# Side-chain changes in a nanobody designed against a phage head completion protein

The starting design was a 112-residue nanobody (VHH) modelled against a phage head completion protein from Sphingobacterium, possibly a single domain of it. All structures and effects described here came from computation, and none was measured experimentally.

Target sequence: MISANRLNERINVLRATEVELPDGSISKTWTMLHSPFCEVEEKDASIDVIASQDNIGQVAIFTMRYNPEVFYHIGDRIEWRGRNFKIHSFNVDSLRTKTVIIARMHNETTQM

Starting nanobody: EVQLVESGGGLVQAGGSLRLSCVASGIDLENSILAWYRQPPGNERDWVATIFGDYISYADSVKGRFTVSRDNAKNTLYLQMNSLEPEDTATYYCWDILGDIWGQGTLVTVSS

Residues are numbered sequentially along each chain, not by an antibody scheme. The nanobody sat mainly against the target's strands. Its framework residues Tyr37 and Trp47, together with CDR2, met the target stretch from His88 to Asn91, while CDR3 reached the target's Lys43, Val59 and Arg104. Each variant was made from, and compared with, the best design so far, called the template.

## F52S, Y55M, I97R and G99V

In CDR2, Phe52 had packed against target Lys43 and Ile61, while Tyr55 had hydrogen-bonded to target Ser89 and contacted Asn91, Val100 and Ile102. In CDR3, the Ile97 backbone had bonded to target Arg104, which Gly99 grazed. Predicted affinity fell sharply, and no reliable pose emerged. Removing both aromatic rings may have cost too much packing.

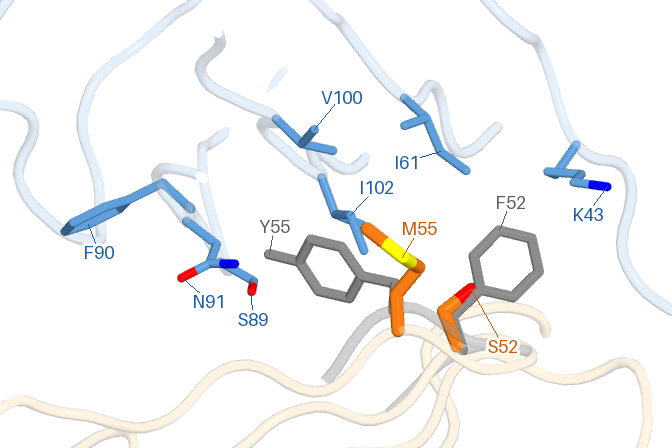
Y55M and F52S overlaid on the template's pose near target Lys43, Ile61 and Ser89, with old side chains gray, new ones orange and target residues blue. Only one of the repeated predictions is pictured each time, with dashes for its possible hydrogen bonds; the discussion ignores those that don't recur across predictions.

## L98R and D100E

These CDR3 changes replaced Leu98, which lay against target Lys43 and Val59, and Asp100, which formed a salt bridge with target Arg104. The decrease in predicted affinity was large, and the binder could not be placed with confidence. Arginine may have been repelled by Lys43, and the longer glutamate may have fitted Arg104 poorly.

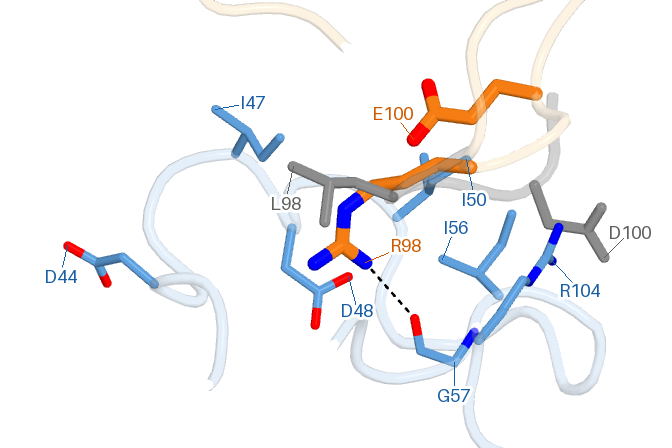
L98R and D100E with target Asp44, Ile56 and Arg104.

## I33P, I56T, L98W and G99T

Ile33 in CDR1 had rested on target Ile102, and Leu98 on target Lys43 and Val59. Ile56 and Gly99 had made only marginal contact. Predicted affinity fell steeply, leaving no dependable pose. Proline may have distorted CDR1, or tryptophan may have crowded its site.

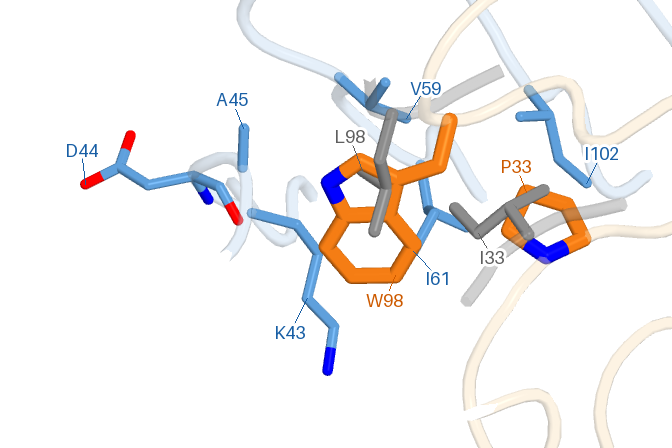
L98W and I33P with target Lys43, Val59 and Ile102.

## Y55V and S57A

Both CDR2 residues had carried hydrogen-bonding hydroxyls, Tyr55 bonding to target Ser89 and Ser57 to the backbone of target Phe90. A large fall in predicted affinity followed, and the pose became uncertain. The smaller, nonpolar replacements probably gave up these bonds without adding packing.

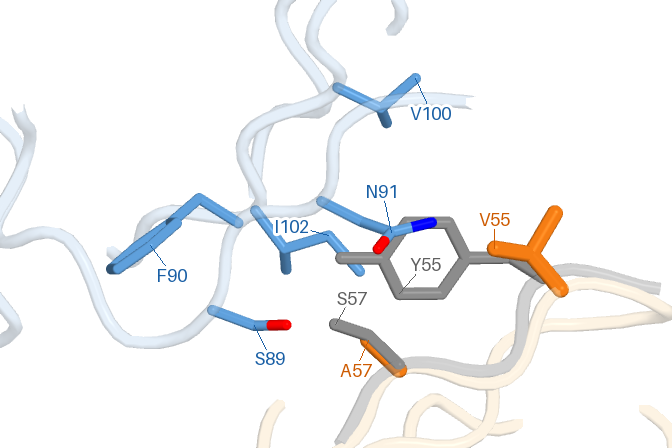
Y55V and S57A overlaid on the template's pose near target Ser89, Phe90 and Asn91.

## I27R, I56P and L98F

Ile27 in CDR1 had brushed target Ser46 and Val49, and Ile56 had brushed target Asn91. Leu98 had packed on target Lys43 and Val59. Predicted affinity decreased greatly, with no convincing placement. A rigid ring at 98 may have been too bulky, although proline could also have bent CDR2.

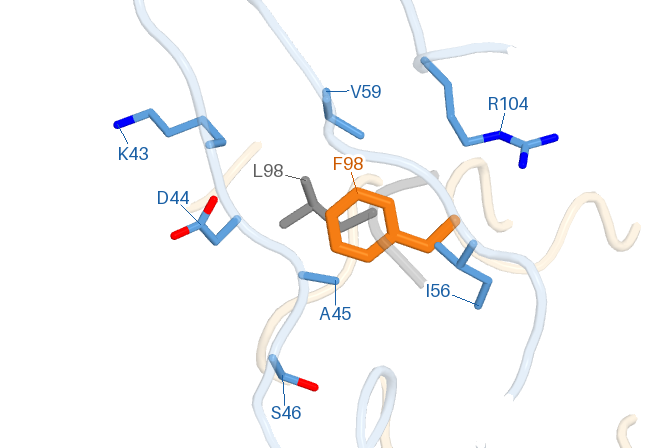
L98F with target Lys43, Asp44 and Val59.

## I97L and G99R

In CDR3, Ile97 had bonded to target Arg104 through its backbone, and Gly99 had lightly touched target Val49, Gln53 and Arg104. Predicted affinity rose, and this variant became the template. Leu97 kept the backbone bond, Arg99 only skimmed target Ala45 and Arg104, and binder Tyr37 gained a hydrogen bond to target His88. The new side chains made little contact, so the benefit may have come from a better-seated loop.

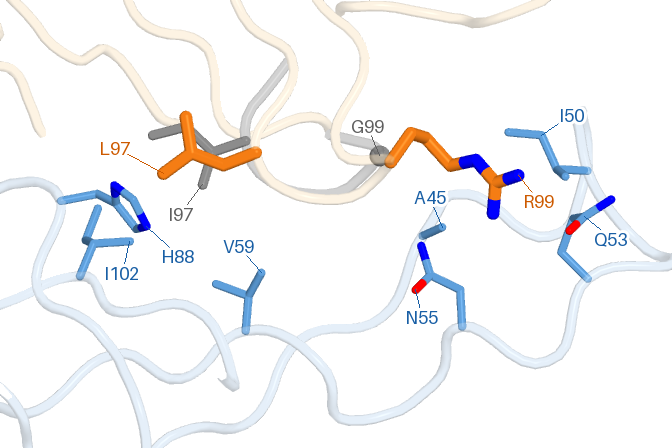
I97L and G99R with target Ala45, Val59 and His88.

## N31T, S57L and L98Q

Asn31 in CDR1 had no stable contact. Ser57 had bonded to the target Phe90 backbone, and Leu98 had lain against target Lys43 and Val59. Predicted affinity decreased. Leu57 packed along target Ser89 to Asn91, Gln98 bonded to the target Asp44 backbone, and binder Trp47 gained a bond to Ser89. However, binder Tyr55 lost its bonds to Ser89 and Phe90, which the gains may not have offset.

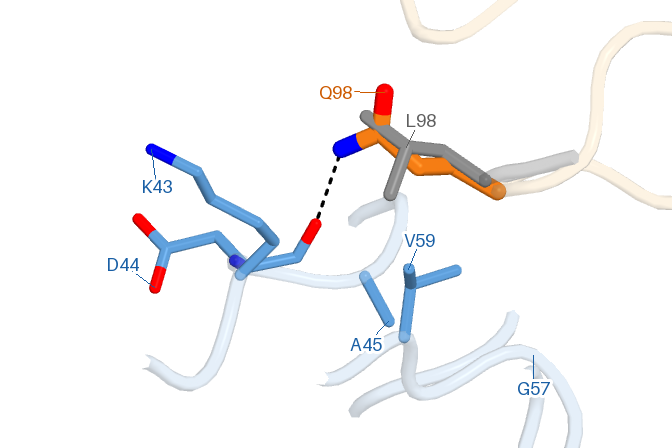
L98Q with target Lys43, Asp44 and Val59.

## T50K and R99K

Thr50 in CDR2 had packed against and hydrogen-bonded to target Ser89, whereas Arg99 lay at the edge of the interface. Predicted affinity fell heavily, and no trustworthy pose was found. A long, charged lysine probably could not fit the threonine's site, though its effect was not isolated.

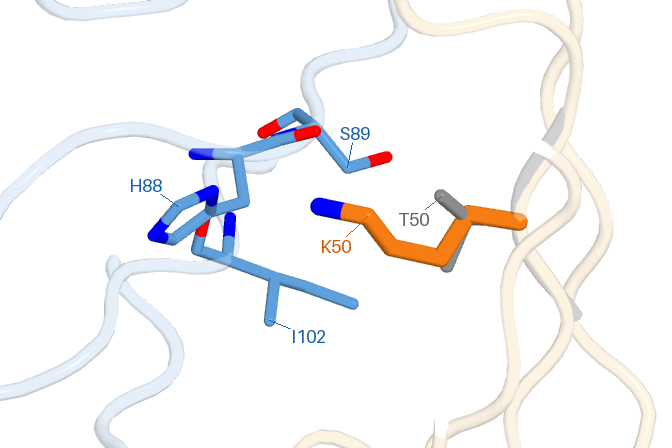
T50K overlaid on the template's pose near target His88, Ser89 and Ile102.

## E30R and S57L

Glu30 in CDR1 had made no lasting contact, and Ser57 had bonded to the target Phe90 backbone. Predicted affinity was essentially unchanged, and the template was retained. Leu57 packed on target Ser89, Phe90, Asn91 and Ile102. Binder Trp47 and the Tyr58 backbone gained bonds to Ser89 and Asn91, respectively, while binder Tyr55 lost its bonds to this strand. The exchange appeared to be roughly even.

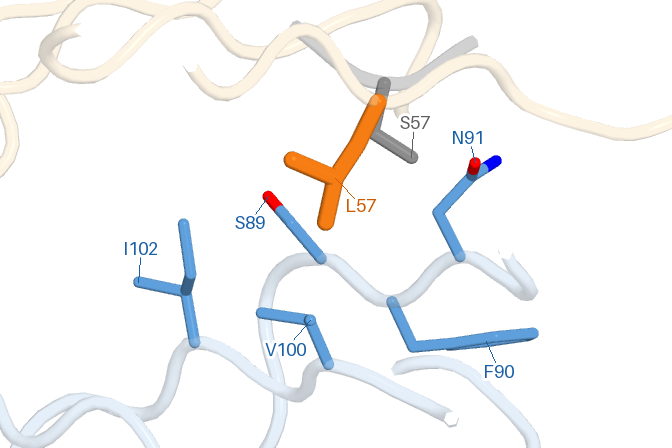
S57L with target Ser89, Phe90, Asn91 and Ile102.

## R99N and D100I

Arg99 had grazed target Ala45 and Arg104, and Asp100 had paired with the charge of Arg104. The variant showed a large decrease in predicted affinity and no settled pose. Isoleucine could offer Arg104 neither a countercharge nor a side-chain hydrogen bond, which may have contributed.

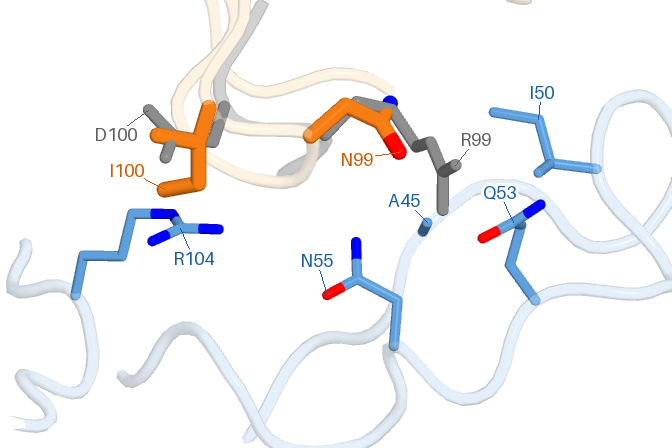
R99N and D100I overlaid on the template's pose near target Ala45, Asn55 and Arg104.

## F52A, I56L, S57L and L98Q

Phe52 had packed on target Lys43 and Ile61, and Leu98 on target Lys43 and Val59. The Ile56 backbone had bonded to target Asn91, and Ser57 to the target Phe90 backbone. Predicted affinity increased, making this the new template.

Ala52 and Leu56 made little contact. Leu57 covered target Ser89 to Asn91 and Ile102, and Gln98 bonded to the target Asp44 backbone. Binder Trp47 and Tyr58 gained bonds to Ser89 and Asn91, while binder Tyr55 gave up its strand bonds and lay on target Ile61 and Val100. Because S57L and L98Q had fared worse alongside N31T, the changes at 52 and 56 may have given CDR2 room to settle around Leu57.

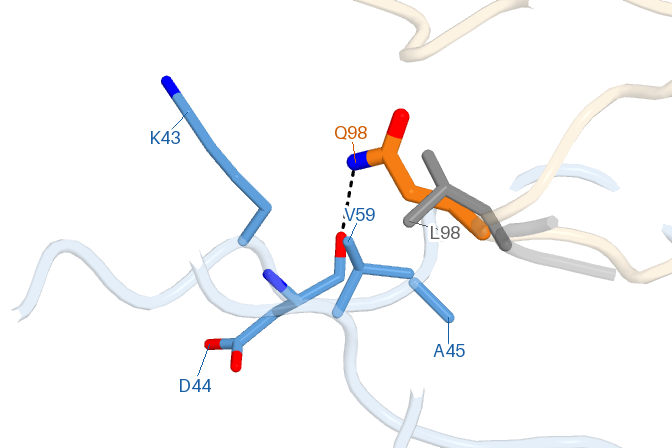
L98Q with target Lys43, Asp44, Ala45 and Val59.

## Y55F, L57I, Y58T and W95F

Tyr55 had rested on target Ile61 and Val100, Leu57 had covered target Ser89 to Asn91, and the Tyr58 backbone had bonded to Asn91. Trp95 in CDR3 had packed on target His88 and Arg104. Predicted affinity fell markedly. Phe55 kept its packing, but Ile57 left Ser89, Thr58 lost steady contact and Phe95 scarcely reached Arg104. Binder Tyr37, Trp47 and Thr50 also lost contacts with His88 and Ser89, suggesting that the center of the interface had loosened.

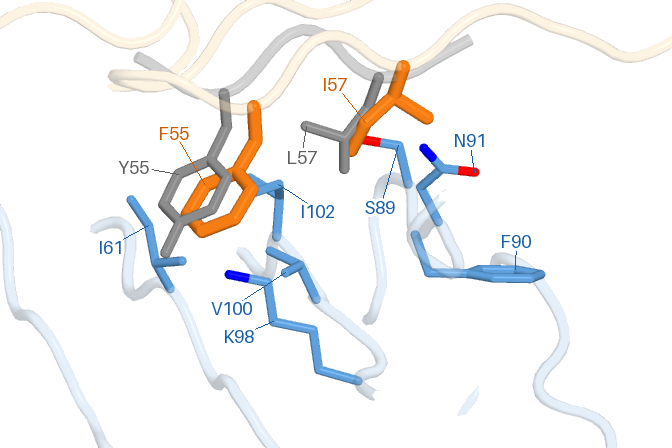
L57I and Y55F with target Ile61, Phe90, Asn91 and Val100.

## D28K, I33S, A52V and I101F

Ile33 had packed on target Lys43 and Val59, and Ala52 had lightly touched target Ile61 and Ile102. Asp28 and Ile101 had no regular partners. Predicted affinity held about level, so the template stayed. Ser33 retained only Val59, while Val52 packed on Lys43, Ile61 and Ile102. The binder's Gln98 backbone gained bonds to target Gly57 and Arg104, but its Asp100 lost the salt bridge. These effects probably cancelled.

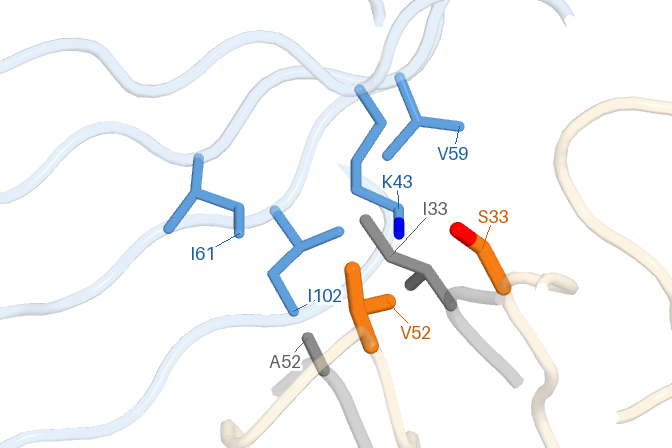
I33S and A52V with target Lys43, Val59, Ile61 and Ile102.

## I27M, Y55S and D100Y

Ile27 had no persistent contact, and Tyr55 had packed on target Ile61 and Val100. Asp100 had bonded to target Asn55 and formed the Arg104 salt bridge. Predicted affinity decreased substantially. Ser55 hardly reached Val100, and Tyr100 merely lay against Arg104. Lost hydrophobic cover and charge pairing probably both mattered, and binder Tyr37 and Trp47 also lost bonds to target His88 and Ser89.

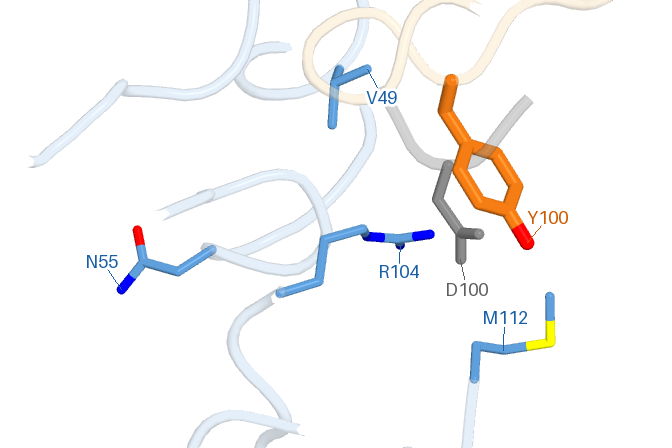
D100Y with target Val49, Asn55 and Arg104.

## L29V, I33V and G53D

Leu29 in CDR1 and Gly53 in CDR2 had lacked steady contacts, while Ile33 had packed on target Lys43 and Val59. Predicted affinity rose, and the variant was carried forward. Val33 preserved the packing, and Asp53 formed a salt bridge with Lys43. That pairing was the likeliest source of the gain, despite the nearby negative charge of target Glu41 and a lost bond between binder Arg99 and target Ser46.

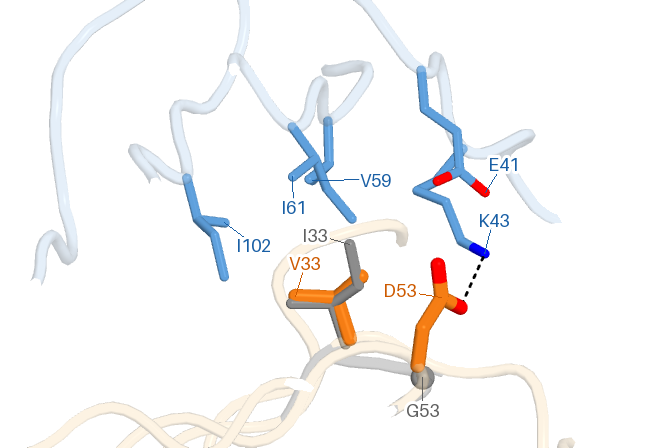
I33V and G53D with target Glu41, Lys43 and Val59.

## Y55I and L97Q

Tyr55 had lain on target Ile61 and Val100, and the Leu97 backbone had bonded to target Arg104. Predicted affinity fell, and the binder adopted a different pose. Ile55 now packed on target Lys43, Val59, Ile61 and Ile102, while Gln97 bonded to target Ser89 and the Phe90 backbone. These contacts apparently did not make up for the original arrangement.

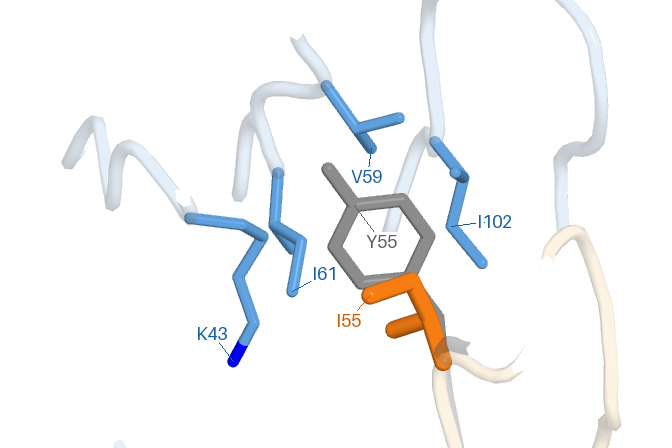
Y55I with target Lys43, Val59 and Ile61, with the template overlaid on the new pose.

## L56S, Y58R and L97W

Leu56 had skimmed target Asn91, while Tyr58 and Leu97 had bonded through their backbones to target Asn91 and Arg104, respectively. Predicted affinity decreased sharply, and no credible pose remained. Backbone bonds do not explain side-chain preferences, but tryptophan may have been too large for position 97.

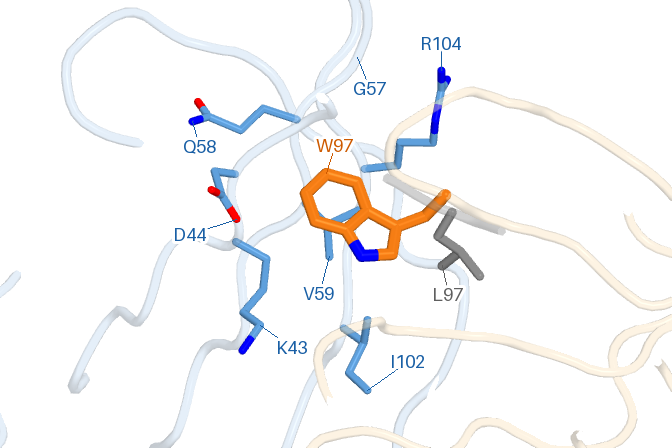
L97W overlaid on the template's pose near target Val59, Ile102 and Arg104.

## L97Y and D100Y

Both CDR3 residues had engaged target Arg104, Leu97 through its backbone and Asp100 through its charge. The fall in predicted affinity was large. Tyr97 packed on target His88 and Ile102, and Tyr100 on Arg104, but both polar links disappeared. Binder Tyr37, Trp47 and Thr50 lost contacts too, as though the rings had pushed the binder out of place.

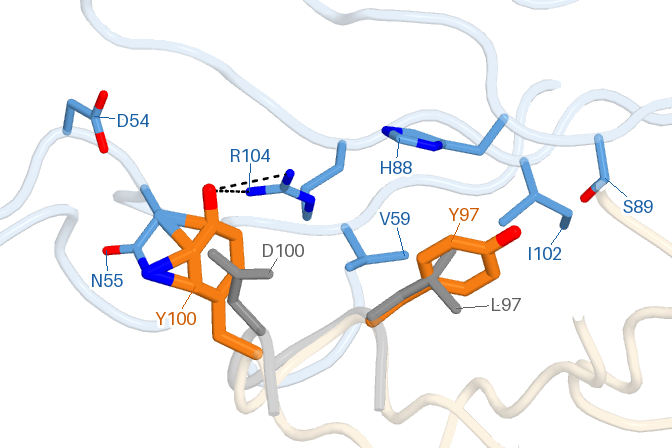
L97Y and D100Y with target His88, Ile102 and Arg104.

## The resulting design

The best design carried L29V, I33V, F52A, G53D, I56L, S57L, I97L, L98Q and G99R. Its predicted affinity was far higher than that of the starting design, although its interface was modelled with only moderate confidence.

Final nanobody: EVQLVESGGGLVQAGGSLRLSCVASGIDVENSVLAWYRQPPGNERDWVATIADDYLLYADSVKGRFTVSRDNAKNTLYLQMNSLEPEDTATYYCWDLQRDIWGQGTLVTVSS

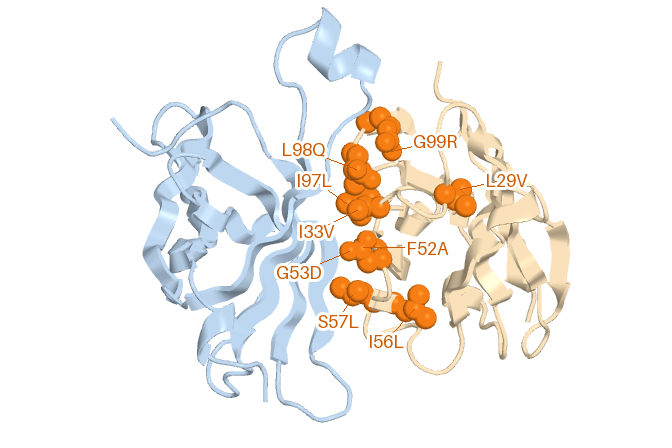
The final complex, with the target pale blue, the binder pale orange and side chains that differ from the start as orange spheres.

## What the target favored

The predictions favored a close fit along target His88 to Asn91, supplied by binder Tyr37, Trp47, Thr50, Leu57, Trp95 and the Tyr58 backbone. The hydrophobic target residues Ile61 and Val100 appeared to suit tyrosine at binder position 55, since every variant replacing it lost predicted affinity. Around target Lys43, Asp44 and Val59, the favored combination was a small aliphatic residue at 33, an acid at 53 and glutamine at 98, with a small residue at 52. Target Arg104 was best met by the backbone of leucine at 97 and by aspartate at 100, although one variant lost that salt bridge without net cost.

The predictions argued against aromatic rings or arginine at 97 and 98, lysine at 50, proline at 33 or 56, and replacing Asp100. Because every variant combined several changes, these preferences remain inferences about individual positions.